Side-chain swaps in a minibinder for a flavodoxin-like protein

The target is a flavodoxin-like domain-containing protein from Methanomicrobiales.

Target sequence: MILIVYYSGEGHTEKVATVLAEKVGGRLARIEPVSEVGMFRKGMMPMFGTRAEIRPMKTDLSDVDFLVVATPVWSRKVPPYVNEYLAGVKNAAGKPFSVLAEMGGSGGENAVEIVRKSLEAKGMRFVSSAVTVESEVDAGRFGPTIEEFARTIAGVAAPAS

Starting binder sequence: DEAAAEDDEDESEEARARRRRKRAKLEKIFDKLEKIFNELIRKLLKILKKAHGSRKNDNDDAEQADKKVIYKFFAKVFEIMVKLVDRYLDQ

Predicted starting complex, target first:
């Protein structure tokens, strides 16, 4: 099973993750905050790698063959809800993962690195990443990026036959 | 048993403790600044709402557009602050 875990505040990350799920036959799992933070905390909480409470969700990867984490970029880092999910990941050692970052204009690589380091510390194997830009998502111009990303994931997640 | 730790030998236990204390101080300051910031944003939105001439058309859409402009401005400020905070914590 390919599992696509995502957080989306403005809907852009959800839009991109939904298209990815269709292309790879993946299952979507939304990170649901207990409460959304205001503008100041949205800007400042990522600076400290802060975690914020999320509703219960699947964090046990025993039955997962490939994990995708899709996140917006907040202040060149990741939202606190994504940090909370990452902290809860278990039974993940040796499993492959990819990262999808949705950014306004910058910080996508740094956000990918944060997720990558967190999951590698859990023993996971990094496969690939992709970055989408908010304006291009709004314009519907993210298809080629997601096609290539999906192809790589499908190539790794497919049973070796 | 000669444990050269793999990749986190860049810092000592004392350096980690110092960073935690600096982080705690910054978090207290930012908690106080949050209240000031929220008050400032509320006042700015009130001023911008007056500038629009009130309830013409869809007040909800005008307010959301104003919030987006304010957020984009402060998002750039926050990006700069991230770099400064990271540098301060690493000293």
């Amino acid at each position: 099973m390919i599992l696509i875990v995502y957080y989306s505040g403005e809907g852009h990350t959800e839009k991109v993750a939904t298209v990815l799920a269709e292309k790879v036959g993946g299952r979507l799992a939304r990170i649901e905050p207990v409460s959304e933070v205001g503008m100041f905390r949205k800007g400042m909480m990522p600076m400290f790698g802060t975690r914020a409470e999320i509703r219960p969700m699947k964090t046990d990867l025993s039955d997962v063959d490939f994990l995708v984490v899709a996140t917006p970029v907040w202040s060149r880092k990741v939202p606190p809800y994504v940090n909370e999910y990452l902290a809860g990941v278990k039974n993940a050692a040796g499993k492959p993962f990819s990262v999808l970052a949705e950014m306004g204009g910058s910080g996508g690589e740094n956000a990918v690195e944060i997720v990558r380091k967190s999951l590698e510390a859990k023993g996971m194997r990094f496969v690939s990443s992709a970055v989408t830009v908010e304006s291009e998502v709004d314009a519907g111009r993210f298809g080629p990026t997601i096609e290539e990303f999906a192809r790589t994931i499908a190539g790794v997640a497919a049973p070796a036959s | 048993d000669e444990a050269a730790a793999e990749d986190d030998e860049d810092e000592s236990e004392e350096a980690r403790a110092r960073r935690r204390r600096k982080r705690a101080k910054l978090e207290k300051i930012f908690d106080k600044l949050e209240k000031i910031f929220n008050e400032l944003i509320r006042k700015l939105l009130k001023i911008l709402k007056k500038a629009h001439g009130s309830r013409k058309n869809d007040n909800d859409d005008a307010e959301q557009a104003d919030k987006k402009v304010i957020y984009k401005f402060f998002a750039k400020v926050f990006e700069i602050m991230v770099k400064l905070v990271d540098r301060y914590l690493d000293q």

Every structure and binding outcome here comes from computed prediction, not measurement.

1. Problem: The binder swaps A3E and E6L, in the opening loop, and D90L, in helix 2, replace residues with no lasting target contact. Is this variant predicted to improve on the starting design, our reference? Solution: No, it is a large step backward. No reliable binding position emerges, and the old contacts do not explain why.

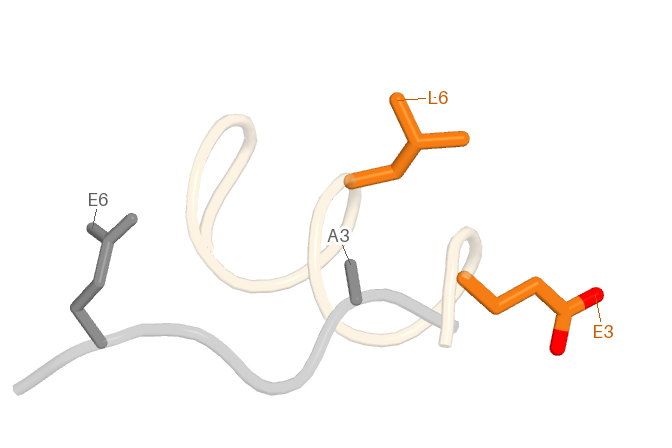
E6L and A3E are overlaid on the reference pose, old side chains gray and new ones orange, with no target residue (blue in close-ups) near enough to draw. Here and below, any dashes link polar atoms that lie close in one sampled model; the text counts only contacts that most of the models share.

2. Problem: A3E and D8G alter loop residues that make no stable contact. R23E replaces a helix 1 arginine that rests on target F48 and hydrogen-bonds to its backbone. Briefly: these swaps and predicted binding? Solution: They improve it, and all three enter the reference. None of the new residues holds onto the target, but the binder shifts, bringing its R19 near the like-charged target R51. The contacts offer no clear reason for the gain.

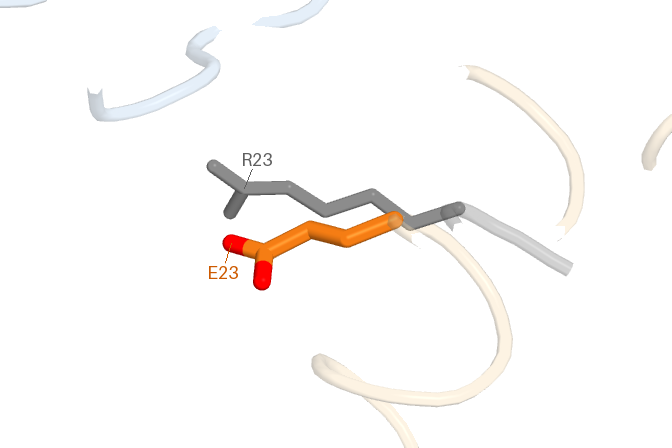
R23E is shown with the old binder overlaid on the new pose and no target residue within drawing range.

3. Problem: E9W replaces a helix 1 glutamate that grazes target V89 and K122, and M81I a helix 2 methionine lying against target F40 and M44. Your verdict: a predicted help, a hindrance, or neither? Solution: A major hindrance, so the reference stands. The variant cannot be placed with confidence. Branched isoleucine may fit less well than flexible methionine, though the bulky tryptophan could also be responsible.

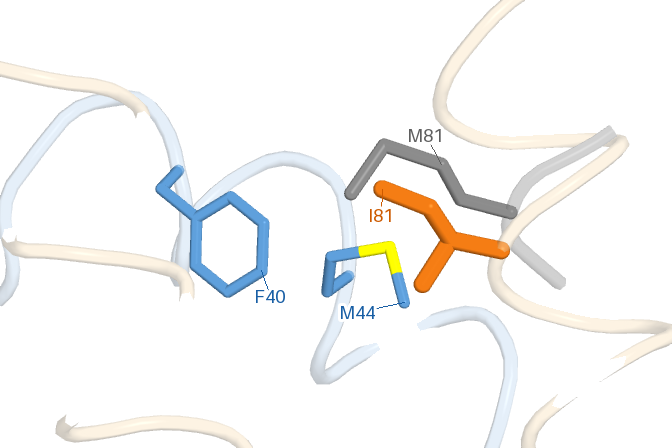
M81I is shown with target F40 and M44.

4. Problem: D31T and I41T put threonines in helix 1, where D31 forms a salt bridge with target R41 and I41 touches target M39. How does this variant compare with the reference? Solution: It is predicted to outperform the reference, and takes its place. T31 hydrogen-bonds to target R41, while the binder's T41 makes no lasting contact. A neutral polar partner for that arginine seems sufficient at position 31, but neither swap can be credited alone.

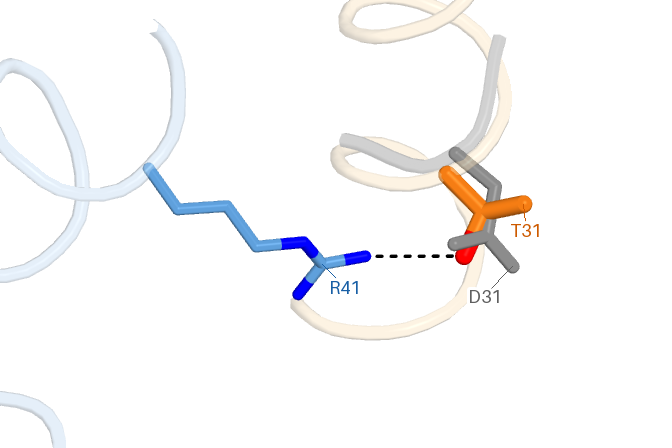
D31T is shown with target R41.

5. Problem: The swaps are R19F, E27M and M81F. In helix 1, R19 lies against target R51 and E27 forms a salt bridge with target R41; in helix 2, M81 touches target M44. What happens to predicted affinity? Solution: It drops sharply, and the swaps are discarded. The binder's placement becomes uncertain. The rigid rings may be hard to accommodate, although their effect cannot be separated from that of E27M.

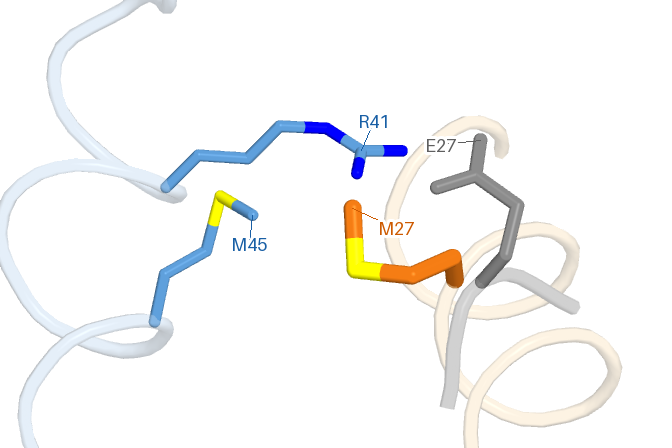
E27M is overlaid on the reference pose beside target R41 and M45.

6. Problem: This round tries F30M and E34Y in helix 1 and D86F in helix 2. F30 nestles among target F40, M44, M45 and F48; E34 lies against target F40 and R41, pairing with the latter's charge; D86 just brushes target F48. Is an improvement predicted? Solution: No, a long step backward, and the reference stays. No dependable complex is modelled. Losing the aromatic packing or the salt bridge could each contribute.

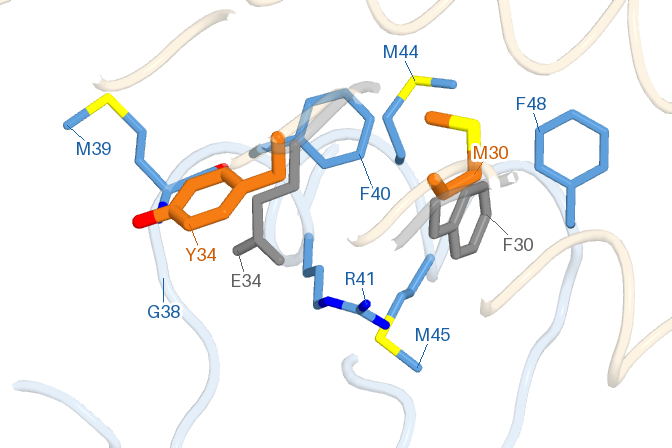
E34Y and F30M are overlaid on the reference pose near target F40, R41, M44, M45 and F48.

7. Problem: L26V shortens a helix 1 leucine that touches target F48, and E34W replaces the glutamate that meets target F40 and R41. Briefly: this pair and predicted binding? Solution: It impairs binding severely and is dropped. The variant has no convincing binding position. Tryptophan cannot form the salt bridge to target R41, and valine may fall short of target F48; either might matter.

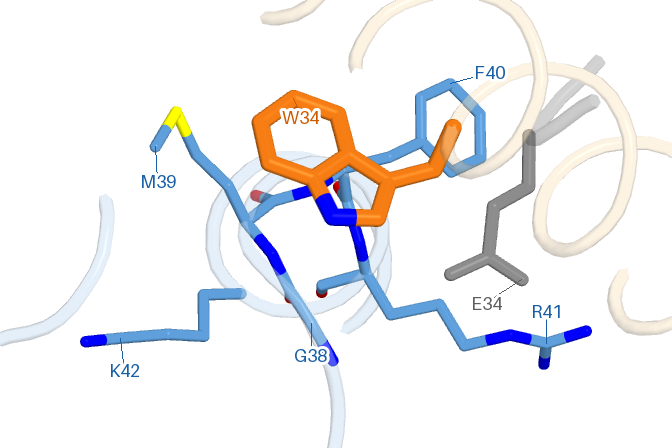
E34W is overlaid on the reference pose near target M39, F40, R41 and K42.

8. Problem: Consider D1N, E27Q and V82T. The terminal D1 makes no stable contact, E27 pairs with target R41, and V82 in helix 2 sits against target M44, M47 and F48. A predicted help, a hindrance, or neither? Solution: A serious hindrance, so nothing is kept. Q27 hydrogen-bonds to target R41 in place of the salt bridge, T82 retains target M47 and F48 but loses M44, and N1 stays free. A hydroxyl in this greasy patch is plausibly costly, though V82T is not tested alone.

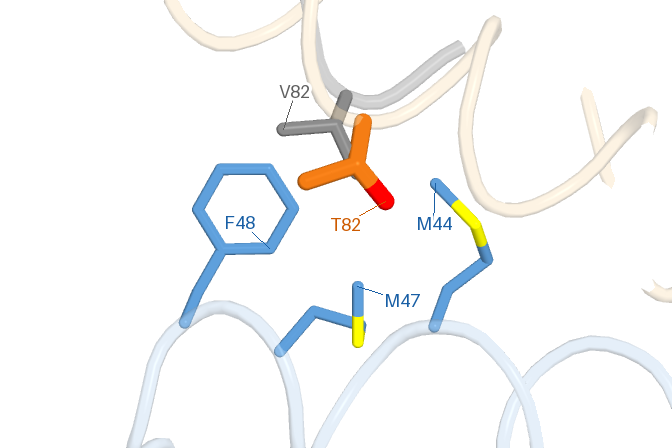
V82T is shown with target M44, M47 and F48.

9. Problem: E6S changes a loop residue that skims target R51. In helix 1, E27Y replaces a salt-bridge partner of target R41, and L33F a leucine resting on target F40. Evaluate the variant against the reference. Solution: It is expected to underperform by a wide margin and is set aside. With no trustworthy pose to inspect, crowding by the two larger rings is only a guess.

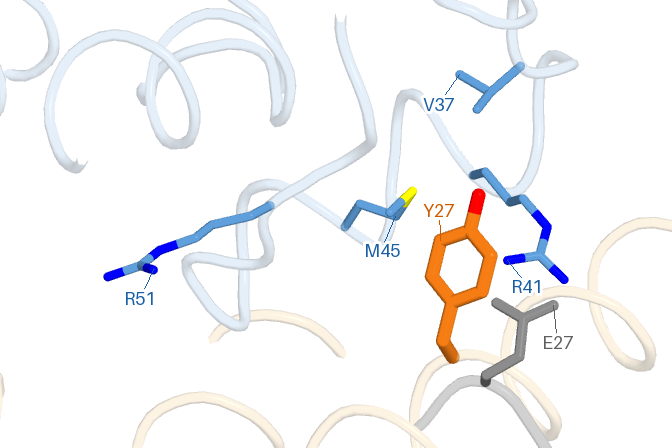
E27Y is overlaid on the reference pose near target V37, R41, M45 and R51.

10. Problem: E34W now comes with Y71M and V85F in helix 2. E34 meets target F40 and R41, Y71 touches target M39, and V85 touches target F48. What do the swaps do to predicted affinity? Solution: They lower it greatly, leaving the reference in place. The binder again cannot be positioned reliably. All three variants with an aromatic residue at 34 fare badly, suggesting that the glutamate matters, though each carries other swaps.

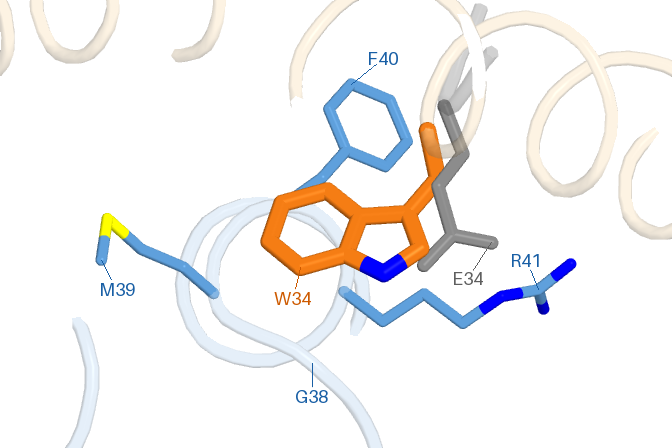
E34W is overlaid on the reference pose beside target G38, M39, F40 and R41.

11. Problem: D1S alters the free terminus, E27A replaces a salt-bridge partner of target R41, and F78Y adds a hydroxyl to a helix 2 ring lying over target F40, G43 and M44. Is this predicted to be an improvement? Solution: No, it is roughly equal, and the reference is retained. Y78 keeps target G43 and M44, loses F40 and hydrogen-bonds to the backbone of target M39. S1 and A27 make no lasting contact. Either the E27 bridge is dispensable or the new contacts offset its loss.

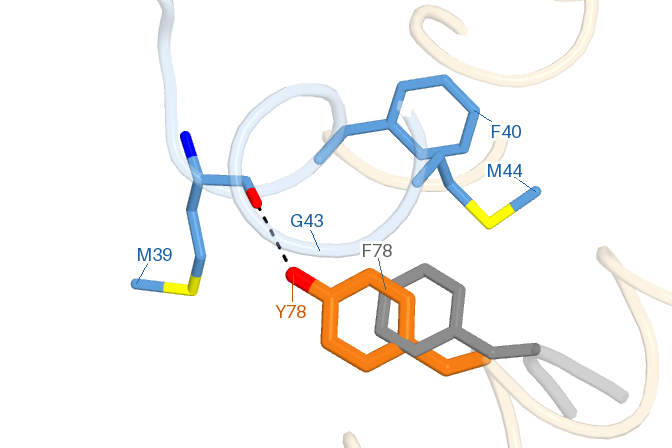
F78Y is shown with target M39, F40, G43 and M44.

12. Problem: The swaps are R19Y, F37D and F78V. R19 adjoins target R51, F37 in helix 1 covers target M39 and F40, and F78 covers target F40, G43 and M44. Briefly: the effect on predicted binding? Solution: It is badly impaired, and none of the swaps carries forward. No credible pose results. Removing both rings around target F40, and putting a charge in place of one, probably undermines the hydrophobic packing.

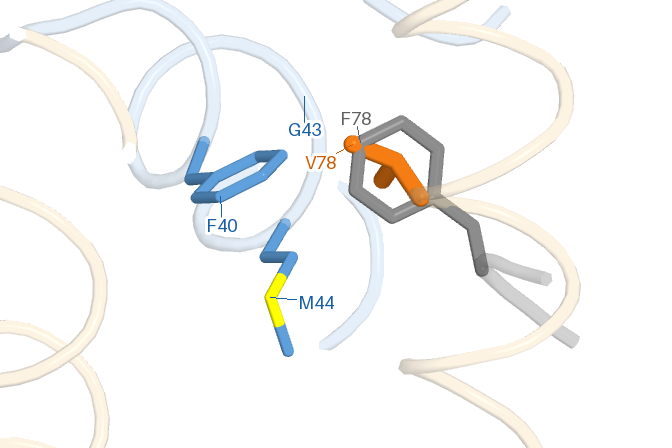
F78V is shown with target F40, G43 and M44.

13. Problem: F30L, V82A and V85I resize three hydrophobic side chains. F30 contacts target F40, M44, M45 and F48; V82 contacts target M44, M47 and F48; V85 contacts target F48. Your verdict on predicted binding? Solution: A help, and this variant becomes the reference. L30 keeps target F40 and M44, A82 keeps target M47 and F48, and I85 stays on target F48. The binder shifts: its K67 and I70 reach target M39, its K68 forms a salt bridge with target E10, and its R19 leaves target R51. Together, the swaps may let the helices settle better while keeping the patch nonpolar.

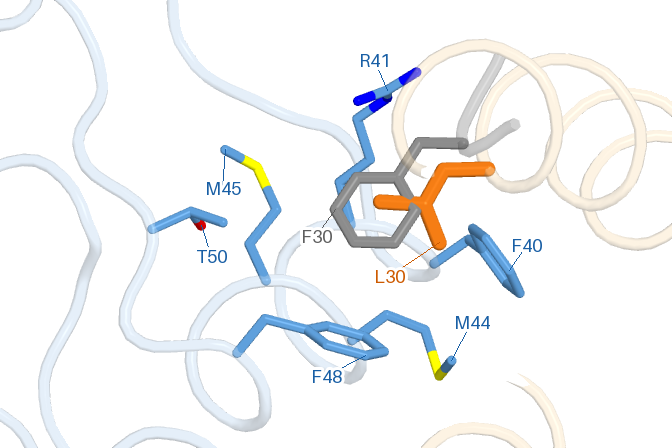
F30L is shown with target F40, R41, M44, M45, F48 and T50.

14. Problem: E2F and D7P change loop residues without stable contacts. E79D shortens a helix 2 glutamate that touches target M47 and forms a salt bridge with target R76. How does the variant compare with the reference? Solution: It is predicted to underperform and is not kept. The new loop residues stay unengaged, while D79 loses the bridge and only grazes target M47. The link from K68 to target E10 also goes. Aspartate has the same charge but probably too little reach.

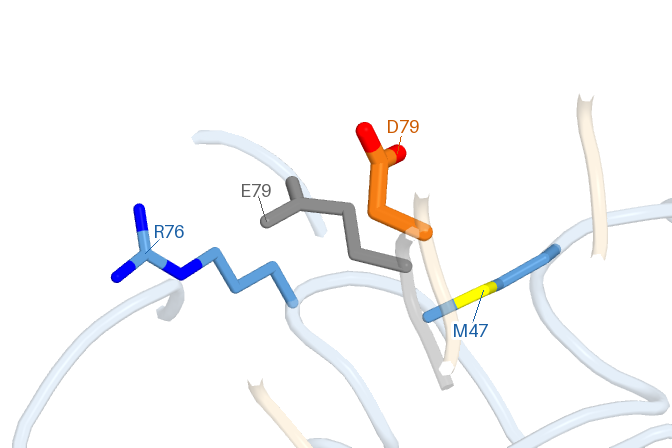
E79D is shown with target M47 and R76.

15. Problem: E2F and D7P return with E9K in helix 1; none of the old residues holds a target contact. What happens to predicted affinity? Solution: Nothing meaningful; it holds steady, and the reference is unchanged. F2 reaches target F48 without evident benefit, while P7 and K9 stay unengaged. Since the shared loop swaps are tolerated here, E79D is the likely cause of the loss in round 14.

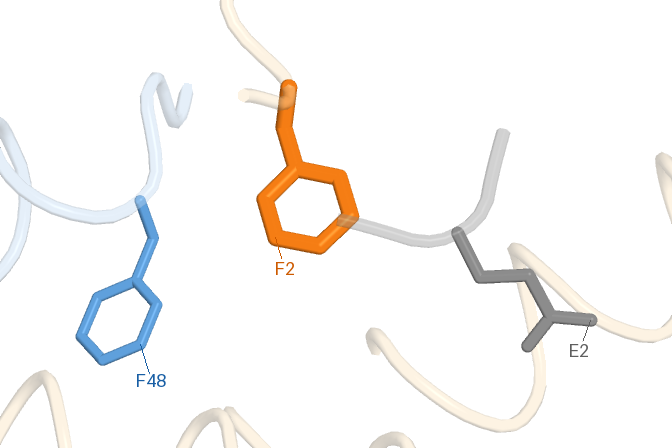
E2F is shown beside target F48, with the old binder overlaid on the new pose.

16. Problem: S54H changes a loop serine with no lasting contact. Y71H replaces a tyrosine that lies against target M39, K42 and G43 and hydrogen-bonds to target S75. Is an improvement predicted? Solution: No, a step backward, so the reference stays. H54 remains unengaged, and H71 keeps only target M39. The shorter histidine probably cannot span the surface that tyrosine's ring and hydroxyl cover.

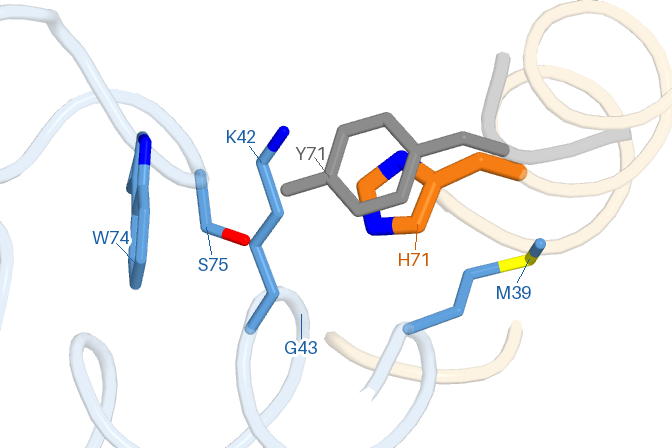
Y71H is shown with target M39, K42, G43, W74 and S75.

The best design overall comes from round 13 and carries A3E, D8G, R23E, F30L, D31T, I41T, V82A and V85I. It is predicted to bind far better than the start, with moderate confidence in the modelled interface.

Final binder sequence: DEEAAEDGEDESEEARARRRRKEAKLEKILTKLEKIFNELTRKLLKILKKAHGSRKNDNDDAEQADKKVIYKFFAKVFEIMAKLIDRYLDQ

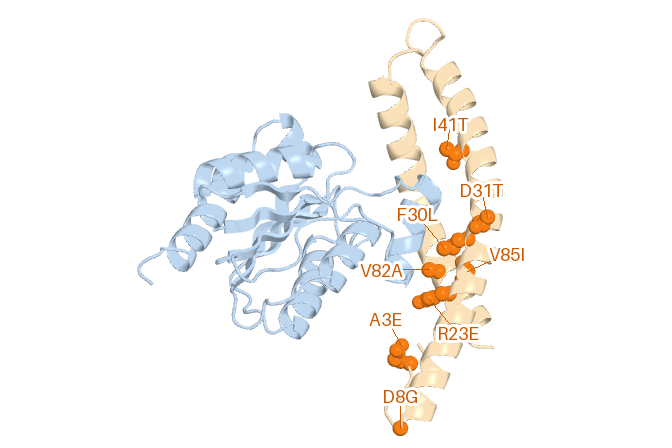
The whole final complex has the target in pale blue, the binder in pale orange and the side chains that differ from the start as orange spheres.

The predictions favor a nonpolar, two-helix face over target M39, F40, G43, M44, M47 and F48. The binder supplies rings at F37 and F78, with nonaromatic hydrophobic side chains at L26, L30, L33, I70, M81, A82 and I85. Bigger is not always better: smaller residues at 30 and 82 are favored in combination with isoleucine at 85.

Around that patch, the predictions favor polar partners with enough reach. The binder's E34, T31 and the apparently more replaceable E27 engage target R41. Its E79 pairs with target R76, its K68 with target E10 and E134, and its Y71 stretches from target M39 to S75.

The clearest things to avoid are shorter side chains at binder positions 71 and 79. Aromatics at 34, a polar residue at 82, replacing M81, and stripping the rings from 37 and 78 also look unfavorable, though those warnings rest on swaps made in combination.